# Designing a nanobody against a PCRF domain-containing protein

The target is a PCRF domain-containing protein from a Chloroflexota bacterium.

Target sequence: MTNLNADDQSPEKHPSGDKAQVERYQQLVLEYEKLAAEIDGLLMRNDGGTEEMSDEDYRRYRKLADQRDEVHNQLRHLESILFDDN

Starting nanobody, numbered sequentially along the chain: EVKLVESGGGLVQPGGSLRLSCAASGSISSLKAMGWYRQTPGKQRDLVADIRSNGKLFYGDSVKGRFTISRDNTKNTVYLQMNSLKPEDTAVYYCYGDLTPYGYYWGQGTQVTVSS

This is the structural model for those sequences.
């Protein structure tokens, strides 16, 4: 039985993650949800779709959707690190 | 599942032209839009142009009037005709397909270099 001091109290149950990455993951989830809500609001103003959007609304929609895609990809990357593909 | 394959990049002199192609295959009936983004090293990607499923077009401000996007539904292919090319158009051009709610699908990218 290893007698470790307080300086080595990191949990070993997460073989690829650490506290900073878990906090980053949680922040990205909140960001994803915010972007999704903004996109939903924009869609609701336009009868639930992009087909009839003005150029102004479409530019904003495409920017939001691009940001959501980027956050989604970062979430997938962190999930592969934090949860391992056992 | 959607697969996108782009082609047509290359090296061209300022004022020249190139035509990019992006062929889509797979479960393409749900695509809400197809088009191109471009990216230079160290910068965020920029929307160049796209076509929505109902045929509406969108162009980025920096390419409006110089680039023309079109679609051939019989080949499931989108084309980007790039005229009056400038050095600032140099980038990797990525075909994308919007398959909301499932997200974006991306091609592998094709280099466009505008240089004398």
């Amino acid at each position: 039985m290893t007698n470790l001091n307080a300086d080595d109290q990191s949990p070993e149950k997460h073989p690829s993650g650490d506290k900073a990455q878990v906090e980053r993951y949680q922040q990205l989830v909140l960001e994803y949800e915010k972007l999704a809500a903004e996109i939903d609001g924009l869609l609701m103003r336009n009868d639930g779709g992009t087909e009839e959007m003005s150029d102004e609304d479409y530019r904003r929609y495409r920017k939001l959707a691009d940001q959501r895609d980027e956050v989604h990809n970062q979430l997938r990357h962190l999930e592969s690190i934090l949860f391992d593909d056992n | 599942e959607v697969k996108l394959v782009e082609s047509g990049g290359g090296l061209v002199q300022p004022g020249g032209s190139l035509r990019l192609s992006c062929a889509a295959s797979g479960s393409i009936s749900s695509l809400k839009a197809m088009g191109w983004y471009r990216q230079t090293p160290g910068k965020q990607r920029d929307l160049v142009a796209d076509i929505r499923s109902n045929g509406k077009l969108f162009y980025g401000d920096s390419v409006k009037g110089r680039f023309t996007i079109s679609r051939d539904n019989t080949k499931n292919t989108v084309y980007l005709q790039m005229n009056s090319l400038k050095p600032e158009d140099t980038a990797v051009y990525y075909c994308y397909g919007d398959l909301t709610p499932y997200g974006y699908y991306w091609g592998q990218g094709t280099q466009v270099t505008v240089s004398s």

All structures and binding outcomes here are computed predictions, not measurements.

## Mutant 1

What happens when the starting nanobody receives F58→P in CDR2 and Y104→D in CDR3?

Predicted binding is much weaker, and no reliable pose emerges. Binder F58 originally rests against target Y58 and R59, while binder Y104 hydrogen-bonds to target R62 and lies over A65 and D69. Both rings disappear together, so neither loss can be blamed alone. The starting design remains the incumbent.

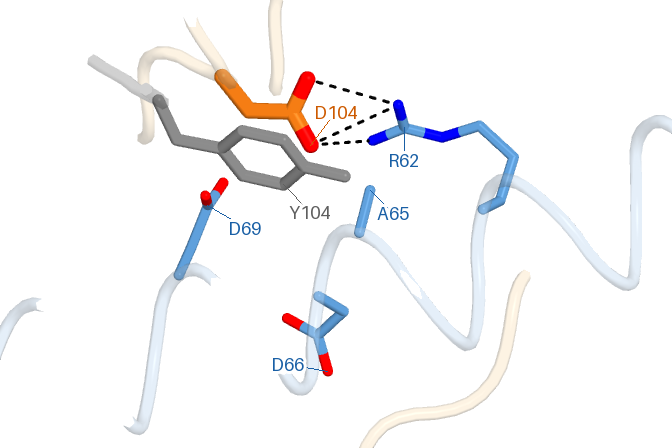
Y104→D beside target R62, A65, D66 and D69, with the old side chain gray, the new one orange and target residues blue. In every panel, a dashed line is a polar contact in that particular model; the discussion ignores those that don't recur across predictions.

## Mutant 2

How does the nanobody fare with D50→R in CDR2 and D98→N in CDR3?

It underperforms badly in silico and cannot be placed with confidence. In the incumbent, both aspartates form salt bridges with target R62, and D50 also hydrogen-bonds to target Y58. Reversing one charge and neutralizing the other probably leaves R62 facing repulsion.

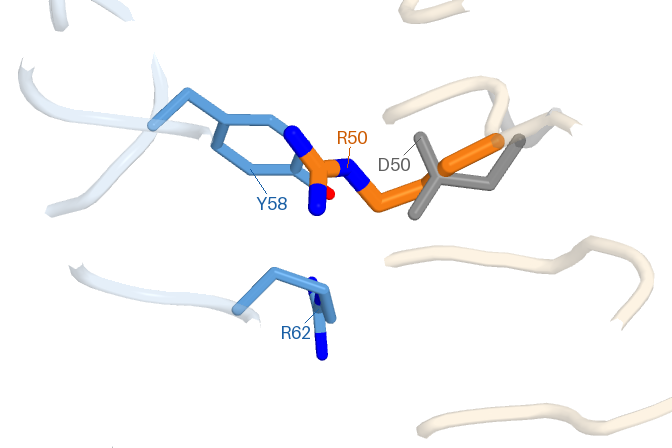
D50→R near target Y58 and R62, overlaid on the incumbent's pose.

## Mutant 3

What is the effect of A33→L in CDR1 together with Y104→W?

The pair is expected to reduce affinity sharply, and the docking is uncertain. Binder A33 only grazes target Y58 and R62, so leucine may crowd them. Tryptophan stays aromatic but lacks the tyrosine hydroxyl, a likely partner for target R62. Either change could be responsible.

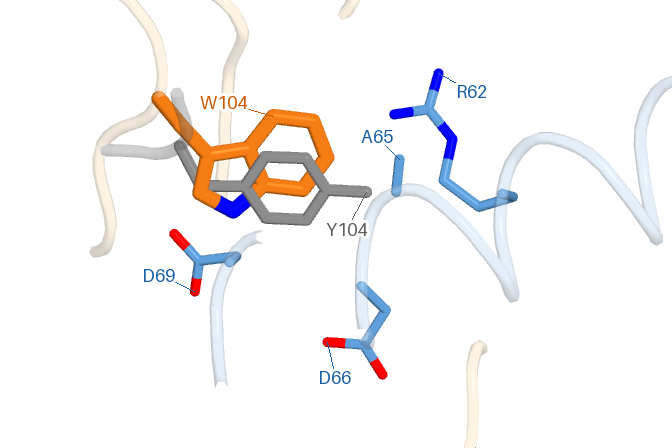
Y104→W near target R62, A65, D66 and D69, overlaid on the incumbent's pose.

## Mutant 4

What follows from K32→N in CDR1 and R52→V in CDR2?

The modelled interaction gets much stronger, and this mutant becomes the incumbent. Binder K32 has no stable partner, whereas N32 brushes target T50. V52 sits against target Y58, as the arginine did.

The pose shifts. Framework R45 gains a salt bridge to target E70 and a hydrogen bond to the backbone of D66, while binder L47 and D61 lose hold of target R62 and R59, respectively. Shedding long, positive side chains may let the nanobody settle more closely, but their contributions cannot be separated.

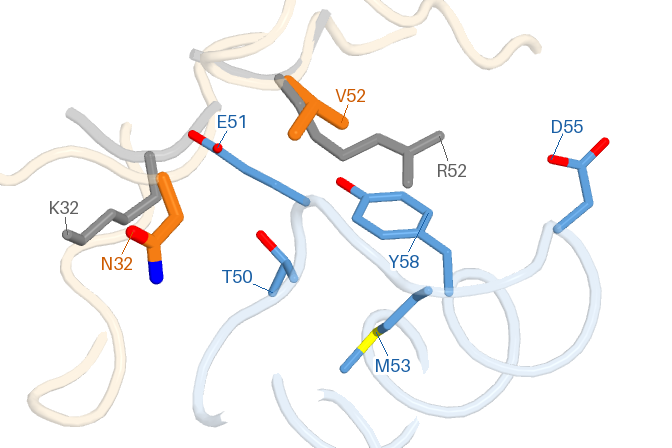
R52→V and K32→N with target T50, E51, M53, D55 and Y58.

## Mutant 5

How do Y102→F and Y104→V, both in CDR3, compare with the incumbent?

They greatly weaken predicted binding, leaving no dependable pose. Binder Y102 has only glancing contact with target R68, but Y104 bonds to R62 and now covers A65, D66 and D69. Valine's short reach is the likelier problem, though it is not tested alone.

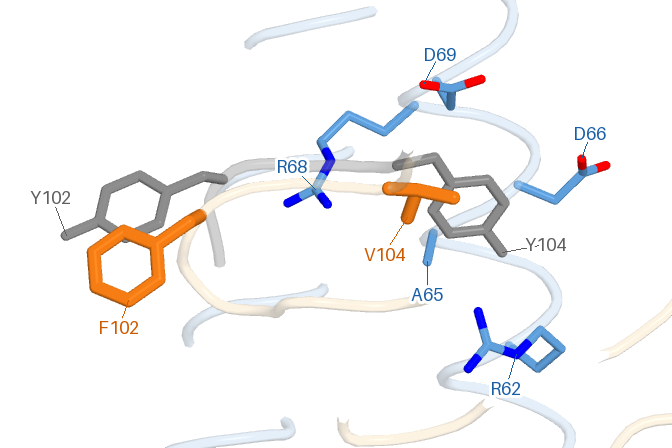
Y104→V and Y102→F with target R62, A65, D66, R68 and D69.

## Mutant 6

What does D98→F do on its own?

The modelled interaction gets far weaker, with no trustworthy placement. Binder D98 hydrogen-bonds to target Y61 and pairs with the charge of R62. A nonpolar ring can make neither bond, which suggests that this site needs more than packing.

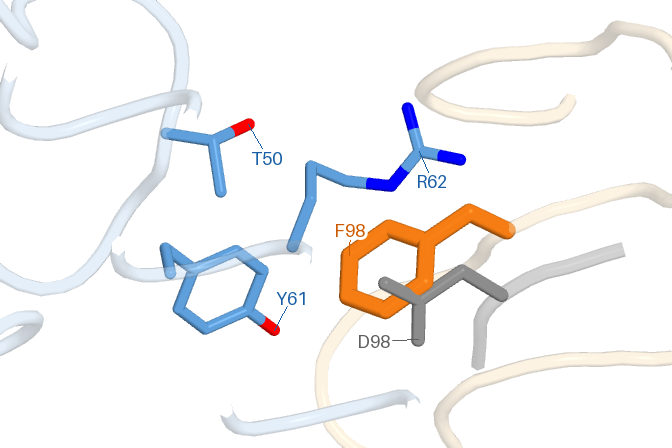
D98→F near target T50, Y61 and R62.

## Mutant 7

How does N54→H in CDR2 affect the design?

It underperforms the incumbent in silico by a wide margin. Binder N54 hydrogen-bonds to the backbone of E51 in a target loop, and histidine still bonds to that residue. Binder K56 gains a bond to the target M53 backbone, but binder R45, T100 and W106 stop packing against target E70, L43 and D69, respectively. The ring may tilt the nanobody, since the local contacts do not explain so large a drop.

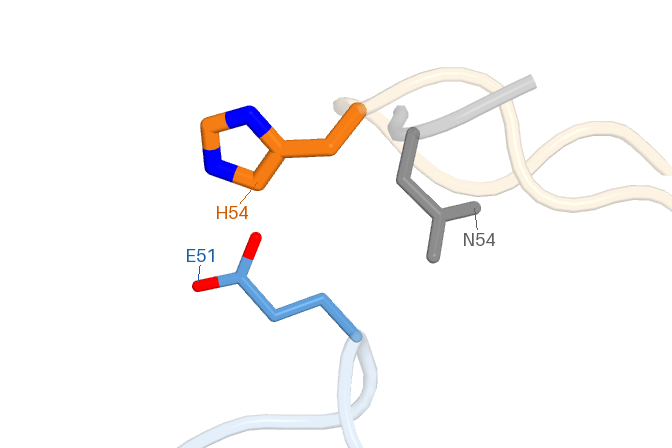
N54→H beside target E51.

## Mutant 8

What happens with D50→I alone?

This change is expected to reduce affinity greatly. Binder D50 loses its bonds to target Y58 and R62, and the nanobody adopts a different pose, with I50 against target Y25. The aspartate appears to help fix where the nanobody docks.

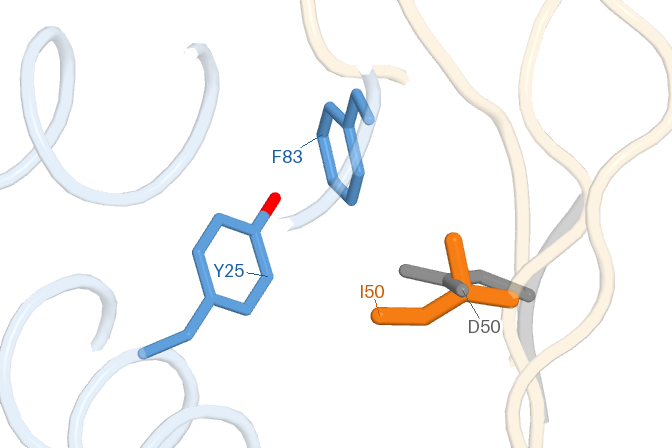
D50→I with target Y25 and F83, the incumbent overlaid on the mutant's pose.

## Mutant 9

What comes of Y96→F in CDR3?

The mutant outperforms the incumbent in silico and replaces it. Binder Y96 both touches and hydrogen-bonds to target R62, while phenylalanine keeps only the packing. With binder D50, D98 and Y104 already offering R62 polar partners, the hydroxyl may cost more to bury than its bond repays.

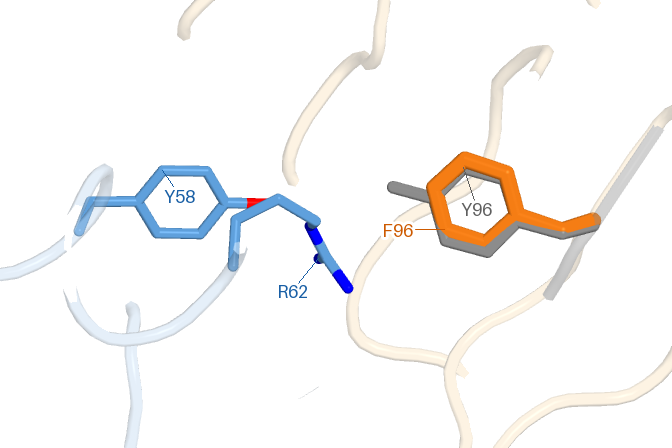
Y96→F near target Y58 and R62.

## Mutant 10

How does the incumbent respond to D98→Q?

Predicted binding becomes far weaker, and the pose is unresolved. Glutamine could still hydrogen-bond to target Y61, but it is longer and cannot form a salt bridge with R62. Polarity alone seems insufficient here.

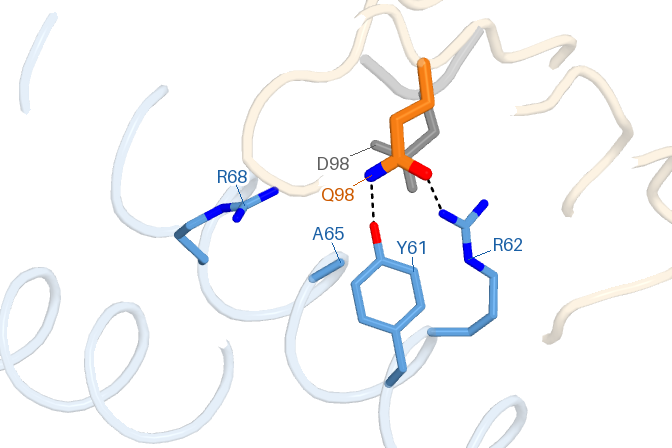
D98→Q near target Y61, R62, A65 and R68.

## Mutant 11

What results from F58→Y with Y104→K?

The modelled interaction weakens greatly. The binder's new Y58 hydrogen-bonds to target D55 but leaves R59. Binder K104 forms salt bridges with target D66 and D69, yet puts a positive charge near R62, where tyrosine made a hydrogen bond. Binder Y37 gains a bond to target D66, while binder R45 loses its salt bridges to D66 and D69. The lysine may simply displace an existing partner.

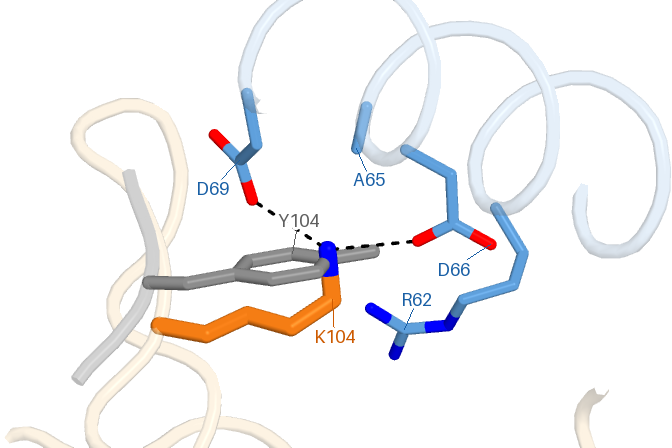
Y104→K among target R62, A65, D66 and D69.

## Mutant 12

What about combining D98→F with Y104→N?

The combination falls far behind in silico, without a credible pose. It removes the aspartate that pairs with target R62 and the ring that covers A65, D66 and D69. D98→F is damaging by itself, so little can be learned about the asparagine.

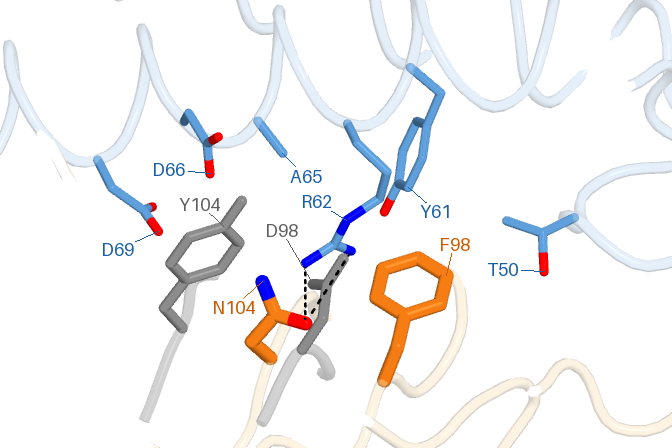
Y104→N and D98→F with target T50, Y61, R62, A65, D66 and D69.

## Mutant 13

What does D98→Y bring?

A large reduction in affinity is expected, and no convincing pose is found. Tyrosine offers a hydroxyl, but like phenylalanine and glutamine it is neutral and larger than aspartate. Target Y61 and R62 seem to favor a compact acid.

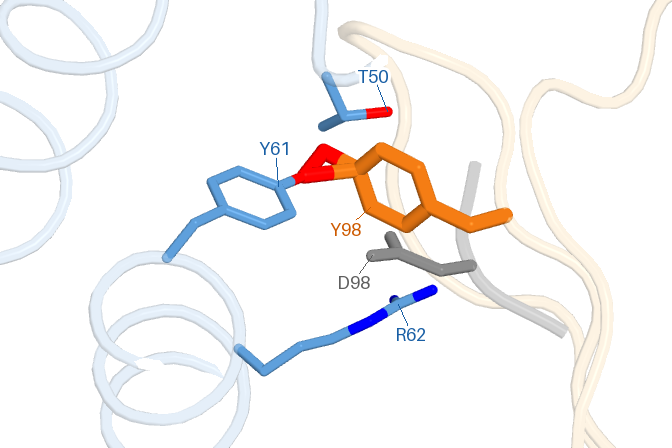
D98→Y near target T50, Y61 and R62.

## Mutant 14

How does F58→Y fare alongside Y104→R?

Predicted binding is much weaker. Binder Y58 keeps the old ring's contacts and adds a hydrogen bond to target D55. Binder R104 pairs with target D66 and D69, but loses the bond to R62 and approaches the positive R68. As in mutant 11, binder R45 gives up its salt bridges to D66 and D69, suggesting competition for the same acids. Both mutants carry F58→Y, so its share is unknown.

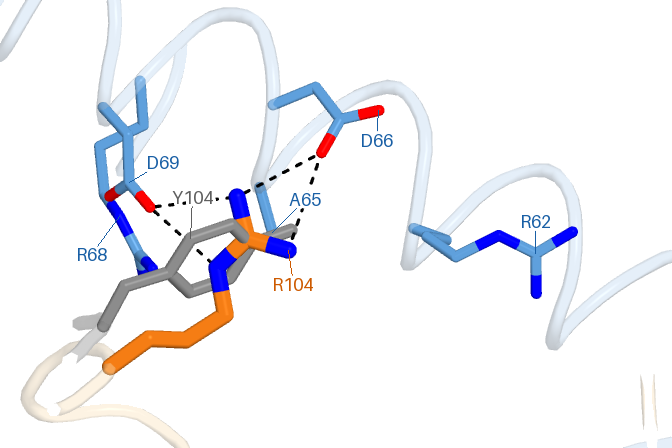
Y104→R among target R62, A65, D66, R68 and D69.

## Mutant 15

What is the outcome of D50→E?

Predicted binding is essentially unchanged, and the incumbent stays. Glutamate preserves the hydrogen bond to target Y58 and the salt bridge to R62, and adds packing against R62. Binder Y37 also bonds to target D66, and binder L47 regains R62, without net benefit. The site apparently tolerates a longer acid.

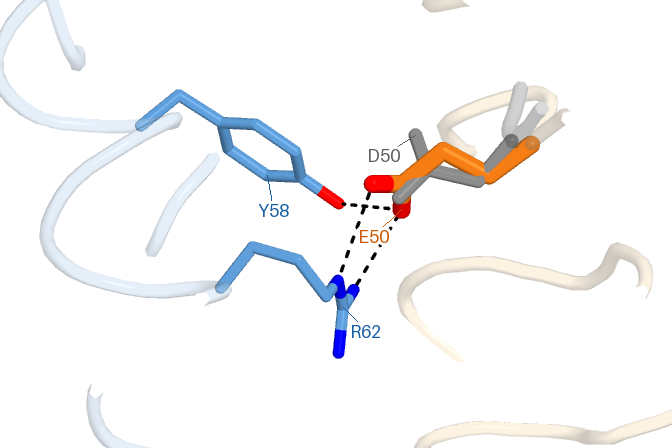
D50→E beside target Y58 and R62.

## Mutant 16

And what of D50→Q?

The modelled interaction gets far weaker, and its geometry is uncertain. Glutamine is about the size of the tolerated glutamate but has no charge to pair with target R62. This comparison points to negative charge as the requirement at binder position 50.

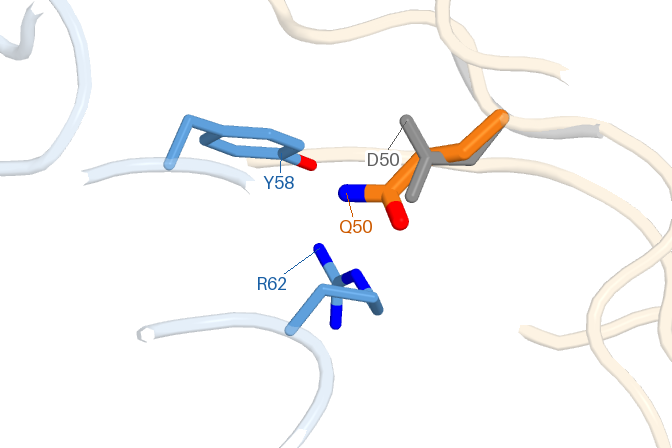
D50→Q near target Y58 and R62, overlaid on the incumbent's pose.

## Mutant 17

What do P101→D and Y104→P do to the design?

Together they underperform severely in silico and yield no reliable pose. Binder P101 hydrogen-bonds through its backbone to target R68, and Y104 spans the helix from R62 to D69. Moving a proline within CDR3 may reshape the loop, besides removing the tyrosine's contacts.

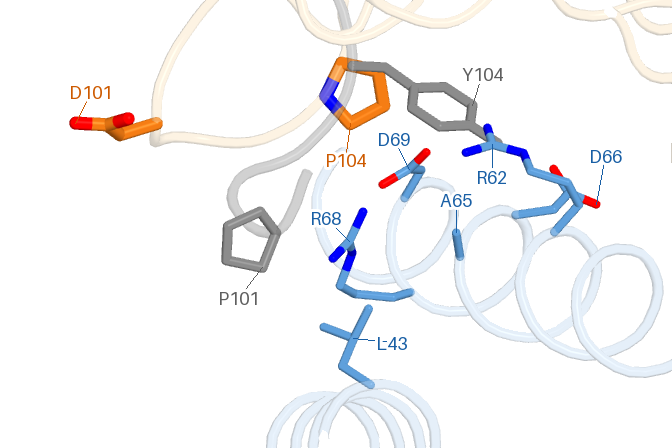
Y104→P and P101→D with target L43, R62, A65, D66, R68 and D69.

## Mutant 18

What happens when F96→Q accompanies D98→F?

Affinity is expected to fall steeply, and the nanobody has no well-defined placement. Target R62 loses both the ring at binder position 96 and the acid at 98. Glutamine does not rescue D98→F, and its own effect remains unclear.

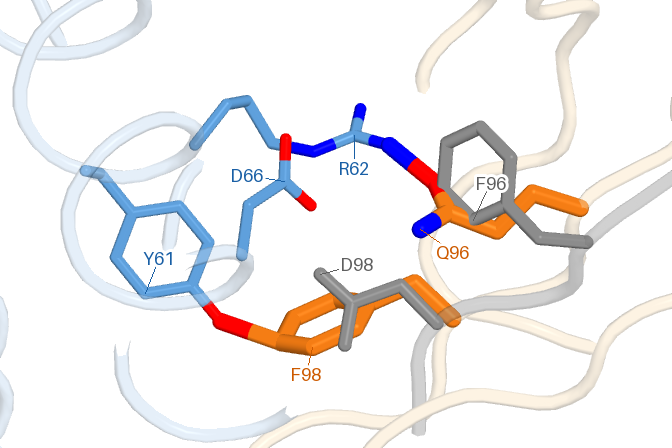
D98→F and F96→Q with target Y61, R62 and D66.

## Mutant 19

How does F58→L perform with G103→Y in CDR3?

It roughly matches the incumbent in silico and is not carried forward. Binder L58 keeps target Y58 and R59, trading D55 for R62. Binder G103 only skims target R68, whereas tyrosine rests on H72. Binder D98 gains a salt bridge to target R68, but binder S53 and K56 lose their bonds to target E51 and D55. The gains and losses may cancel.

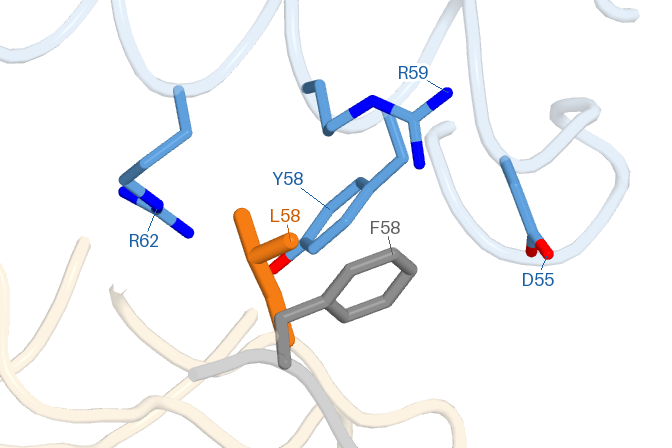
F58→L near target D55, Y58, R59 and R62.

## What this target wants from a binder

The best design is mutant 9, carrying K32→N, R52→V and Y96→F. Its interface is modelled with confidence, and its predicted binding is much stronger than that of the starting nanobody.

Final sequence: EVKLVESGGGLVQPGGSLRLSCAASGSISSLNAMGWYRQTPGKQRDLVADIVSNGKLFYGDSVKGRFTISRDNTKNTVYLQMNSLKPEDTAVYYCFGDLTPYGYYWGQGTQVTVSS

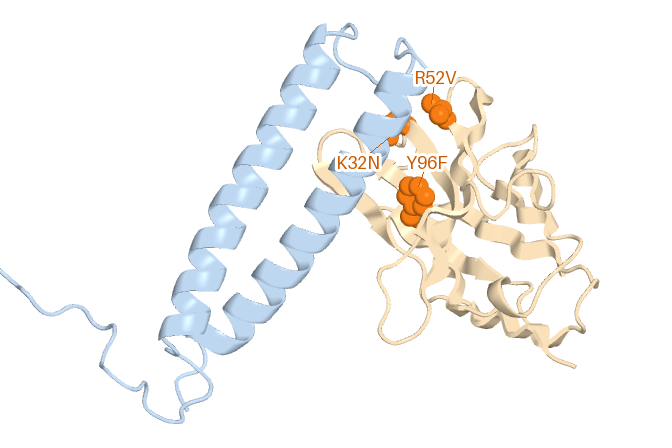
The final complex, with the target pale blue, the binder pale orange and side chains that differ from the start as orange spheres.

The predictions favor a binder organized around target R62 and its helical neighbors Y58 and Y61. Binder position 50 needs an acid, either aspartate or glutamate. Position 98 favors aspartate over every neutral replacement tried, and phenylalanine at 96 is preferred to tyrosine.

Farther along the helix, the predictions favor keeping binder Y104 over target A65, D66 and D69, with binder R45 pairing with D66, D69 and E70. Every replacement of Y104 fares poorly, although each comes with a second change.

Around target Y58, the favored packing comes from valine at binder position 52 and phenylalanine, or possibly leucine, at 58. Binder N32, S53 and N54 supply small polar side chains for the target's T50 and E51 loop. N32 and V52 are supported only as a pair.

The predictions argue against neutralizing either acid at target R62, placing histidine at binder position 54, or putting a positive charge at 104, where it may compete with binder R45. A new hydrogen bond or salt bridge offers little predicted benefit if it displaces an existing one.